The starting design is an antibody Fv set against a RelE/ParE family toxin, from a type II toxin-antitoxin system of the FCB group. Its heavy chain lies over a strand and a neighbouring hydrophobic patch, while its light chain meets a helix and a loop near the N terminus. All structures and binding effects here are predicted by computation, not measured.

Target: MDEQFQYVTVVETRTFLSDVSRTMTEADREEFVTFIAANPQRGDLIPGTGGIRKIRWGIKGQGKSGGLRVIYYYHSERMPLFLLTAYGKSAKSDLAESEKVVMSRLVQELKDQFLR

Starting design: VH: QVQLQQSDAELVKPGASVKISCKASGYSILISPMHWAKQKPEQGLEWIGYIFAFDGSIKYNEKFKGKATLTADKSSSTAYMQLNSLTSEDSAVYFCKRQNGAHWGQGTTLTVSS VL: DIQMTQSPASLSVSVGETVTITCRASENKYILLAWYQQKQGKSPQLLVYATDSLEDGVPSRFSGSGSGTQYSLKINSLQSEDFGSYYCQHQKYYRETFGGGTRLEIK

This is the structural model for those sequences.
Amino acid sequence: MDEQFQYVTVVETRTFLSDVSRTMTEADREEFVTFIAANPQRGDLIPGTGGIRKIRWGIKGQGKSGGLRVIYYYHSERMPLFLLTAYGKSAKSDLAESEKVVMSRLVQELKDQFLR
Amino acid sequence: QVQLQQSDAELVKPGASVKISCKASGYSILISPMHWAKQKPEQGLEWIGYIFAFDGSIKYNEKFKGKATLTADKSSSTAYMQLNSLTSEDSAVYFCKRQNGAHWGQGTTLTVSS
Amino acid sequence: DIQMTQSPASLSVSVGETVTITCRASENKYILLAWYQQKQGKSPQLLVYATDSLEDGVPSRFSGSGSGTQYSLKINSLQSEDFGSYYCQHQKYYRETFGGGTRLEIK
């Protein structure tokens, strides 16, 4: 049975904040955080990562094709949703395999901290 | 079975301070922010602020800056709210609640009487 | 700040009637809205979260709806145990705002 948590706590990691520092205002981040907190499973699962998701997010004033890709992890109400990193569409299309490995290890560390 | 257990009712004199506790069981305060609300007799609910023990973040309603101080003890999974410089306007029931709203403490009645 | 204007402030109705309580947000921003029931001397209890999702254990005669600036809680076929106070709550990630409340009295 999926444990549907209807409103999750969101943690903005230091890497995520650095990645969006020049593209998102505080108000932009609040809007995104509010959205993903209510829609934790909206992003697409990234294969081979143990549950990491990618979601596309439009930034007001940048046109419809100029948005961000936000990478995050959501498990259940038993731990926060973690915003892991973000990148622009023009910067790259997908995570490199080495990045997926690093993020999968980070996710496992987070799970060990909260789900023990 | 998530439960939020608050400390007992307080009767205090004006000018004093009080510290209200909210102990979480069935989950850890590390996974969700703890919010606090005030309800004066026969009045509505007023949001005071939150504390998130995981990252130490705290936010206050401007009306309560300087009046309320939020702290938390990670090891006991307990949140605290201290109210300073008490006046009769602070007489109310105070609630802690989990951010998702599904769990509230039972309330702590504060009576400030001269 | 977003203000939530809740109406009516009080309402006296008979068992079996259908009741609608409304909340109006002062701004059309993306918000999460919850509804609570509070019995005298008790803490609030969640009825509806995320505007229209019913909390587990809440009778199906309760329903929430709304978007933009207008939100409603509907109680079909009112029961005697439904008397008490009702509050809406807006939650933006870092801030909560409660409506002024509605006291529901059963004749």
């Amino acid at each position: 049975m999926d444990e549907q948590f209807q409103y999750v706590t969101v943690v903005e990691t230091r890497t995520f904040l650095s990645d969006v520092s020049r593209t998102m205002t505080e108000a932009d981040r609040e809007e995104f955080v509010t959205f993903i907190a209510a829609n934790p499973q909206r992003g697409d699962l990234i294969p081979g990562t143990g549950g990491i998701r990618k979601i596309r997010w439009g930034i007001k004033g940048q046109g419809k094709s100029g948005g961000l890709r936000v990478i995050y992890y959501y498990h259940s109400e038993r731990m926060p949703l973690f915003l892991l990193t973000a990148y622009g569409k023009s910067a790259k299309s997908d995570l490199a395999e080495s990045e997926k490995v690093v993020m999968s290890r980070l996710v496992q560390e987070l799970k060990d901290q909260f789900l023990r | 079975q998530v439960q939020l257990q608050q400390s007992d009712a307080e009767l205090v004199k004006p000018g004093a301070s009080v510290k209200i506790s909210c102990k979480a069981s069935g989950y850890s305060i590390l996974i969700s922010p703890m919010h606090w609300a005030k309800q004066k007799p026969e009045q509505g609910l007023e949001w005071i602020g939150y504390i998130f023990a995981f990252d130490g973040s705290i936010k206050y309603n401007e009306k309560f800056k300087g009046k309320a101080t939020l702290t938390a003890d990670k090891s006991s999974s307990t949140a605290y709210m201290q109210l300073n410089s008490l006046t009769s306007e602070d007489s109310a029931v105070y609630f802690c609640k989990r951010q998702n709203g599904a769990h509230w403490g039972q309330g702590t009645t504060l009576t400030v009487s001269s | 700040d977003i203000q939530m204007t809740q109406s009516p402030a009080s309402l006296s109705v008979s068992v079996g009637e259908t009741v609608t309580i409304t909340c109006r947000a002062s701004e059309n921003k993306y918000i999460l809205l919850a509804w609570y029931q509070q019995k005298q001397g008790k803490s609030p209890q969640l009825l509806v979260y995320a505007t229209d999702s019913l909390e587990d254990g809440v009778p199906s005669r309760f329903s929430g709806s709304g978007s933009g600036t207008q939100y409603s809680l509907k109680i079909n076929s009112l029961q005697s145990e439904d008397f008490g106070s009702y509050y809406c709550q807006h939650q933006k990630y870092y801030r909560e705002t409660f409506g002024g409340g509605t006291r529901l009295e059963i004749k």

Numbering runs sequentially along each chain, and binder residues are marked heavy or light. Heavy I31 hydrogen-bonds through its backbone to target T9 and rests against R78, M79 and F114. Heavy P33 and F52 also cover target T9, while heavy F52 and F54 share V11. Light Y30, L32, K92 and Y93 line the target helix between E30 and A38, and light Q91 hydrogen-bonds to target Y7. This design is the current lead until a step improves on it.

What does light Y93I do in CDR-L3? The modelled interaction stays about the same, so the current lead stands. Isoleucine touches target V33 as tyrosine did, although the backbone hydrogen bond to T34 disappears. In this setting, a hydrophobic side chain against V33 seems to be enough.

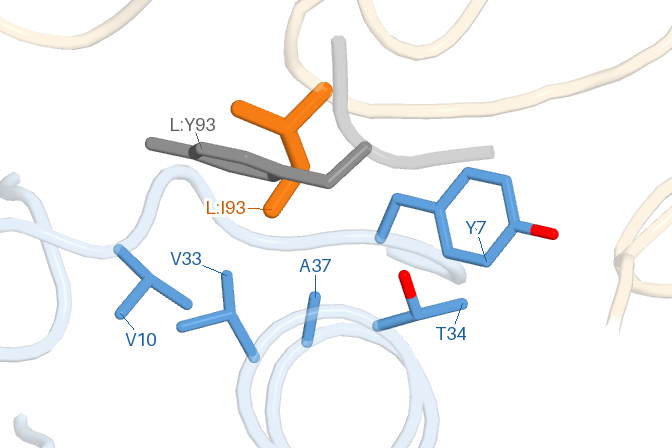
Light Y93I near target V33 and T34, with the old side chain gray, the new one orange and target residues blue. Each close-up shows one of several predicted models, with close polar atoms joined by dashes; the description keeps to bonds found in a majority of the models.

How does light K29R fare in CDR-L1? It is expected to help, and it is carried forward. Lysine had no stable partner, whereas arginine forms a salt bridge with target E31 and a hydrogen bond to the backbone of A27. Its longer reach and broad guanidinium group probably make both possible, outweighing the like charge of nearby target K60.

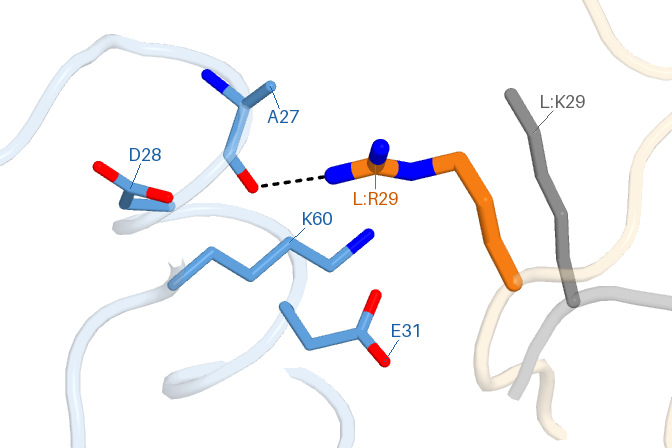
Light K29R beside target A27, E31 and K60.

Does the swap between isomers in light L32I matter? It brings a predicted loss and is dropped. Both CDR-L1 side chains lie against target Y7 and T34, so the direct contacts do not explain it. Elsewhere, heavy N100 leaves target Q6 and light K92 leaves E30. Branching closer to the backbone may seat the loop differently.

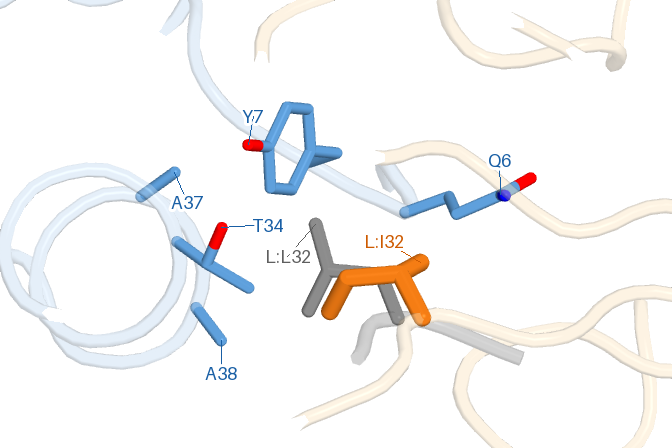
Light L32I among target Y7, T34 and A38.

What follows from heavy L30V with light Y30L/Y93W? The modelled interaction gets much weaker, and the variant, which cannot be placed reliably, is discarded. In the current lead, heavy L30 only grazes target P80 and F114, but light Y30 covers E31, T34 and F35. Light Y93 now hydrogen-bonds to target E12 and R29, besides lying along the helix. Replacing both tyrosines could upset that fit, though no single replacement can be blamed.

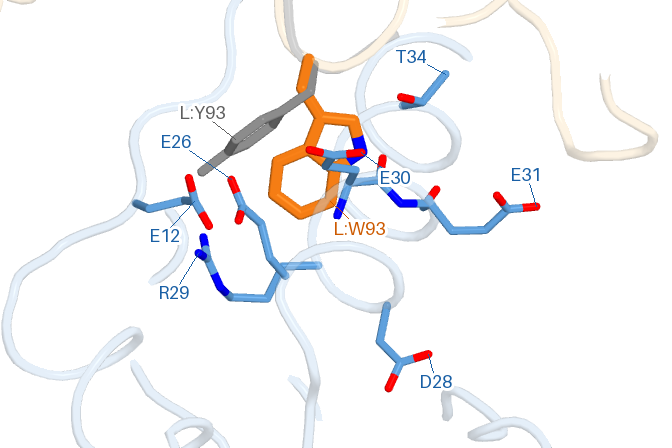
Light Y93W, laid onto the earlier design's pose, near target E12, R29, E30 and T34.

What happens when light K92L removes a charge from CDR-L3? The result is a predicted gain, and it joins the current lead. Lysine began with a salt bridge to target E30, but by this stage merely rests against it. Leucine touches both E30 and E31, and light R29 adds a salt bridge to E30 and closer contact with E31. A likely reading is that leucine covers the glutamates' carbon stems while arginine pairs with their charged tips.

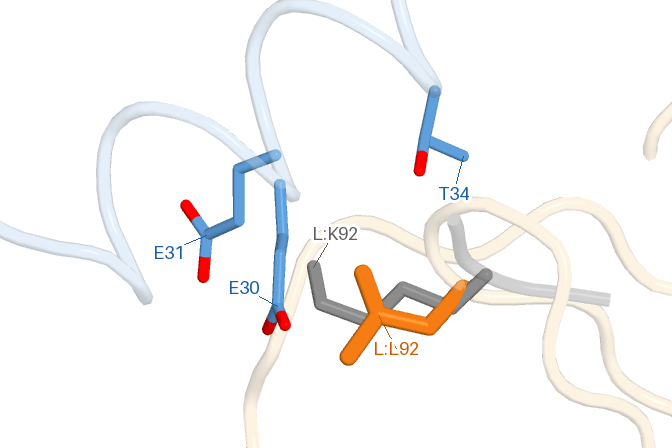
Light K92L next to target E30, E31 and T34.

What is the effect of light Y30F, which removes only a hydroxyl? It is expected to hurt and is not kept. Phenylalanine still meets target T34 and F35 but loses E31, as do light R29 and L92 in their close packing. The hydroxyl may help position the ring, and with it the neighbouring side chains.

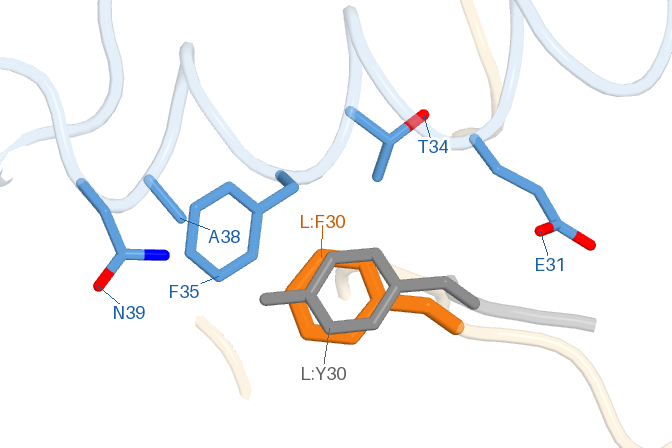
Light Y30F with target E31, T34, F35 and N39.

How does heavy S32A/F52A combine with light Y30R? The modelled interaction gets weaker, leaving the current lead in place. Heavy A32 makes a backbone hydrogen bond to target T9, which serine only brushed, but heavy A52 gives up the ring's contacts with T9 and V11. Light R30 trades target T34 and F35 for W57, a salt bridge to E31 and a hydrogen bond to the G58 backbone. The binder shifts, and the new polar contacts apparently do not repay the loss of the rings, though the individual effects cannot be separated.

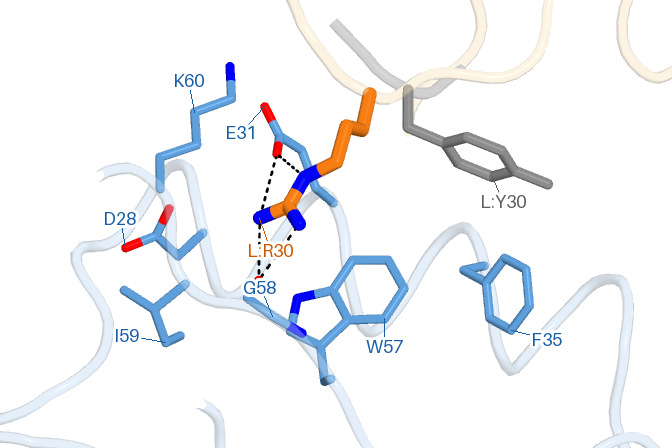
Light Y30R near target E31, F35, W57 and G58.

What comes of placing a ring in CDR-L1 with light R29Y? The outcome is a predicted loss, so arginine stays. Tyrosine still lies against target A27 and E31, but the salt bridges to E30 and E31 and the hydrogen bond to A27 are gone. New polar contacts elsewhere, including heavy R98 with target E3, do not compensate. Filling this space seems to matter less than matching its charge.

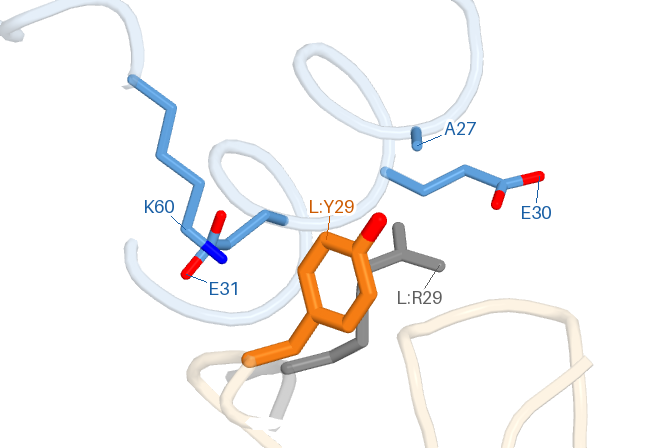
Light R29Y beside target A27, E30 and E31.

Where does heavy S32G with light L32R/Y93F lead? It leads to a large predicted loss, with no trustworthy binding arrangement, and is set aside. Heavy S32 had little contact to lose. Light L32R puts a long, charged side chain where leucine nestled against target Y7 and T34, and light Y93F removes the hydroxyl available to target E12 and R29. Either could contribute, as could the added flexibility of glycine.

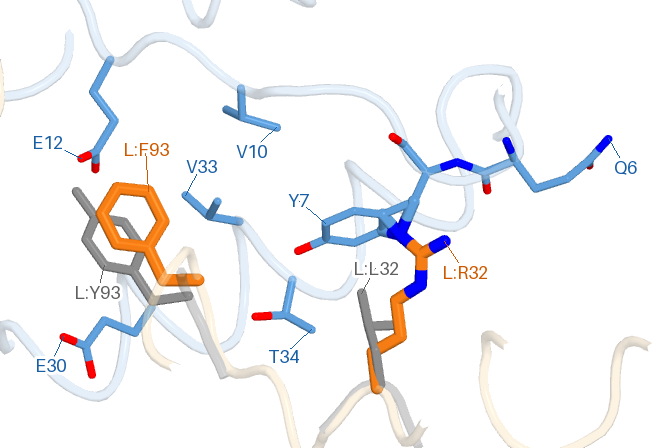
Light Y93F and L32R with target Y7, E12, V33 and T34.

What does light E55L change in CDR-L2? Predicted binding is essentially unchanged, and the replacement is not adopted. Glutamate hardly reached target Q6, while leucine settles against Q4 and Q6. Extra contact with these polar loop residues appears to be worth little.

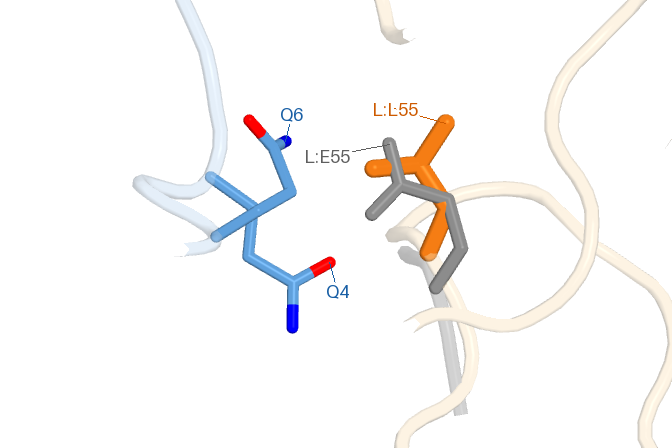
Light E55L next to target Q4 and Q6.

How does the design respond to light Y30S? The replacement is expected to hurt, and tyrosine remains. Serine makes no lasting contact where the ring covered target E31, T34 and F35. Light R29 and L92 also lose their hold on E31, including the salt bridge. Taken with the phenylalanine result, this suggests that the position needs both the ring and its hydroxyl.

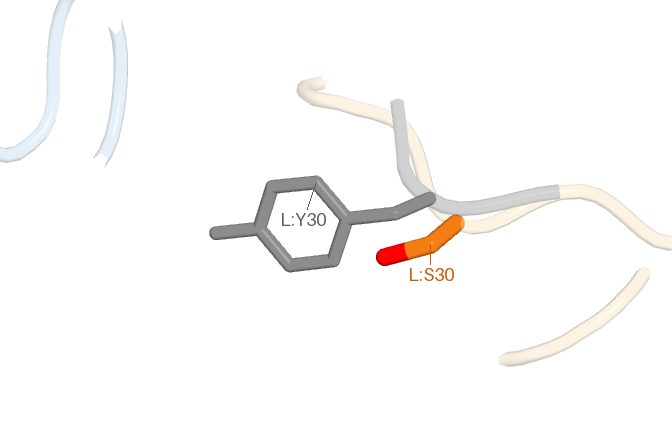
Light Y30S, with the old binder laid onto the new pose and no target residue close enough to be drawn.

What about reworking CDR-L1 with light R29F/Y30W/L32V? The modelled interaction becomes far weaker, and none of these is retained. Light F29 touches only target A27, without arginine's salt bridges or hydrogen bond. Light W30 reaches target E31 and F35 but not T34, while light V32 keeps leucine's partners, Y7 and T34. The lost charge probably contributes, as light R29Y suggests, but the shares are unknown.

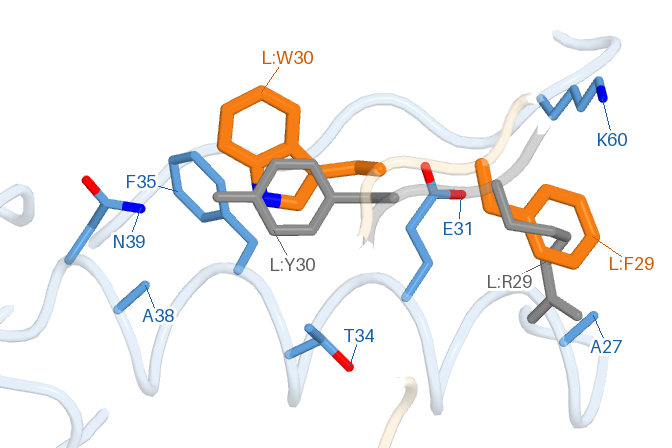
Light Y30W and R29F near target A27, E31, T34 and F35.

What does heavy F52N do in CDR-H2? It gives a predicted loss and goes no further. Phenylalanine covered target T9 and V11, whereas the smaller, polar asparagine just skims T9 and V10. The binder shifts, and although heavy K59 finds target E26, light R29 loses its salt bridges to E30 and E31. The ring on the strand thus seems to help hold the light chain in register too.

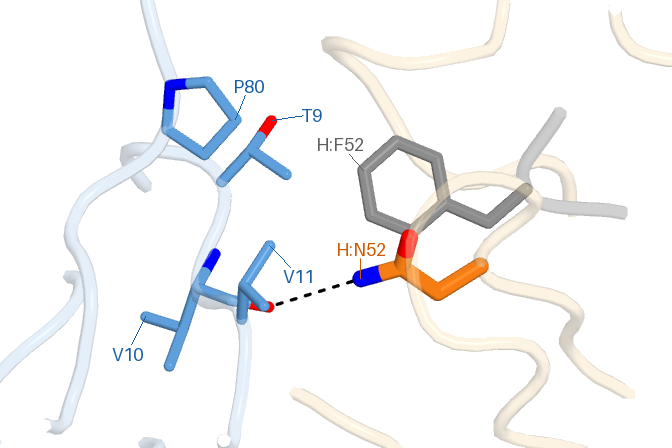
Heavy F52N over target T9, V10 and V11.

How does heavy S32A/F52G perform alongside light Y93L? The combination is expected to hurt badly, so the current lead holds. Heavy A32, like serine, scarcely meets target T9, and glycine at heavy 52 leaves the ring's place on T9 and V11 empty. Light L93 keeps target E30 and V33 but loses the hydrogen bonds to E12, R29 and T34. The salt bridge from light R29 to target E31 also breaks. Loosening both chains at once may explain the size of the loss.

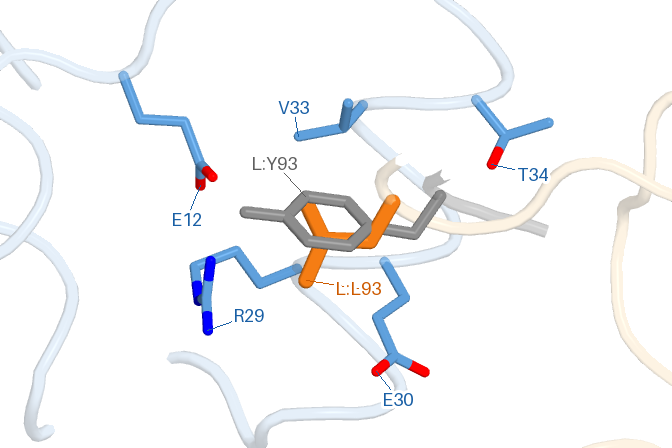
Light Y93L among target E12, R29, E30 and V33.

What is the result of light R29I alone? The predicted loss is large, the complex can no longer be modelled with confidence, and arginine is retained. Short, branched and uncharged, isoleucine can neither pair with target E30 and E31 nor donate a side-chain hydrogen bond to A27. Tyrosine also lacked the charge yet cost less, perhaps because it could still span A27 and E31.

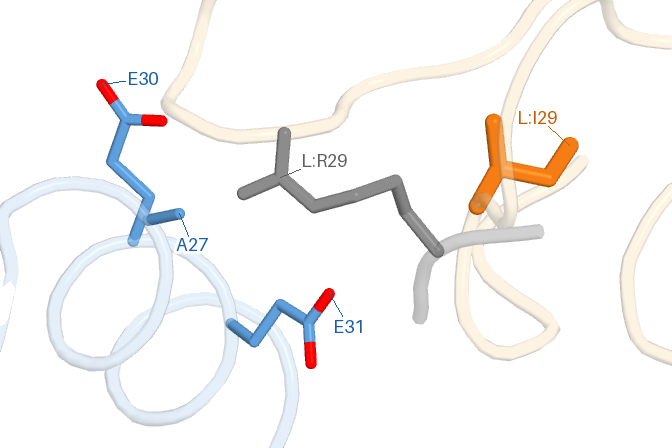
Light R29I, laid onto the earlier design's pose, near target A27, E30 and E31.

What happens with heavy I31V/Q99N plus light Y49Q? The modelled interaction gets stronger, and all three enter the current lead. In CDR-H1, heavy V31 preserves the backbone hydrogen bond to target T9 and adds M79 and P80 to isoleucine's partners, R78 and F114. Heavy N99 in CDR-H3 remains marginal near target Y7 and T9. In the framework, light Q49 meets target F5 where tyrosine met Y7, and light S53 joins it there. Smaller side chains may let the surfaces settle together, but no one replacement can take the credit.

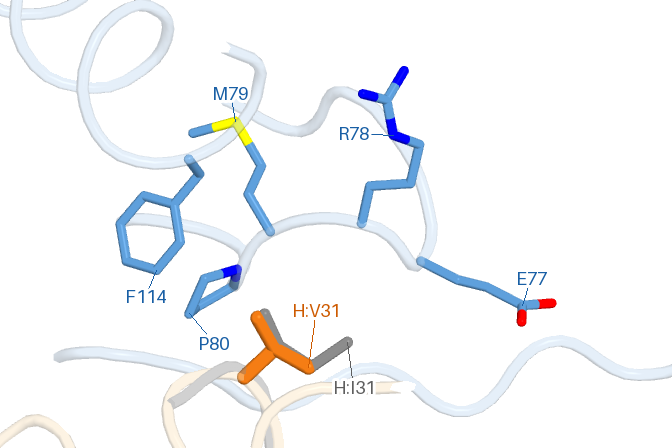
Heavy I31V beside target R78, M79, P80 and F114.

And what does light R29A/I31Y/Q91L do? It produces a large predicted loss, yields no dependable placement and is not taken up. Light A29 cannot reproduce arginine's bonds to target A27, E30 and E31, and light L91 cannot make glutamine's side-chain hydrogen bond to Y7. Light Y31 adds bulk where isoleucine only brushed target T34. Earlier steps make the missing arginine a likely contributor, but the other two are untested alone.

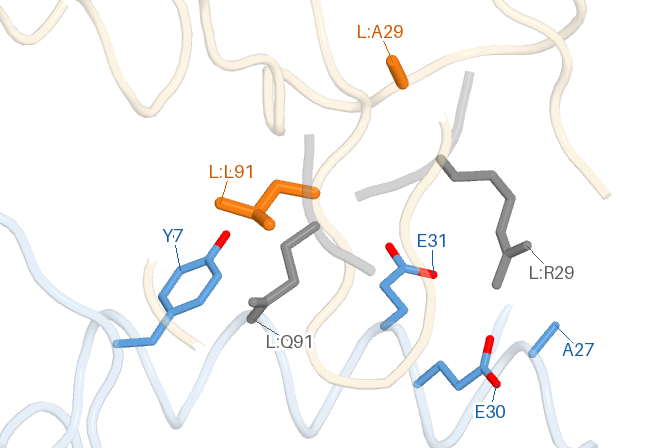
Light R29A and Q91L with target Y7, A27, E30 and E31.

The best design overall carries heavy I31V/Q99N and light K29R/Y49Q/K92L. Its predicted binding is much stronger than that of the start, and its interface is modelled with confidence.

Final design: VH: QVQLQQSDAELVKPGASVKISCKASGYSILVSPMHWAKQKPEQGLEWIGYIFAFDGSIKYNEKFKGKATLTADKSSSTAYMQLNSLTSEDSAVYFCKRNNGAHWGQGTTLTVSS VL: DIQMTQSPASLSVSVGETVTITCRASENRYILLAWYQQKQGKSPQLLVQATDSLEDGVPSRFSGSGSGTQYSLKINSLQSEDFGSYYCQHQLYYRETFGGGTRLEIK

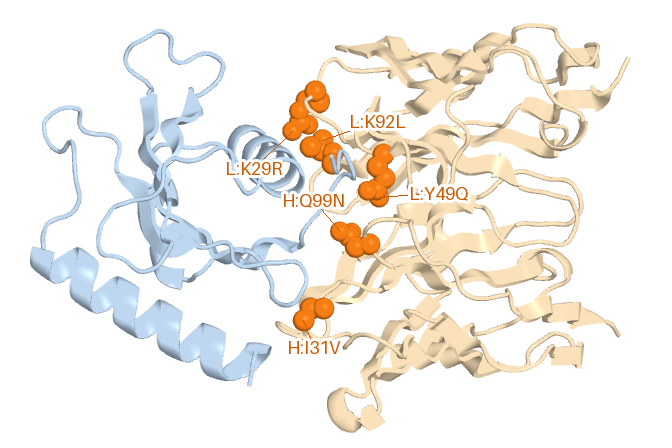
The whole final complex, with the target pale blue, the binder pale orange and side chains that differ from the start as orange spheres.

Against this target, the predictions favor a binder that holds the helix and the strand together. At the acidic E30 and E31 of the helix, they favor arginine at light 29, an uncharged leucine at light 92 and tyrosine at light 30, which extends over T34 and F35. Leucine is preferred to isoleucine at light 32, against target Y7 and T34. Tyrosine at light 93 links target E12 with the helix, though isoleucine was tolerated there early on.

On the strand, the predictions favor phenylalanine at heavy 52 over target T9 and V11. The best design also has a compact hydrophobic residue at heavy 31 against target M79, P80 and F114, a ring at heavy 54 and a hydrogen-bonding glutamine at light 91, although none of these was varied alone. The changes to avoid are neutral residues at light 29, loss of the ring or hydroxyl at light 30, and small side chains at heavy 52. Added hydrophobic contact with target Q4 and Q6 brings no predicted benefit.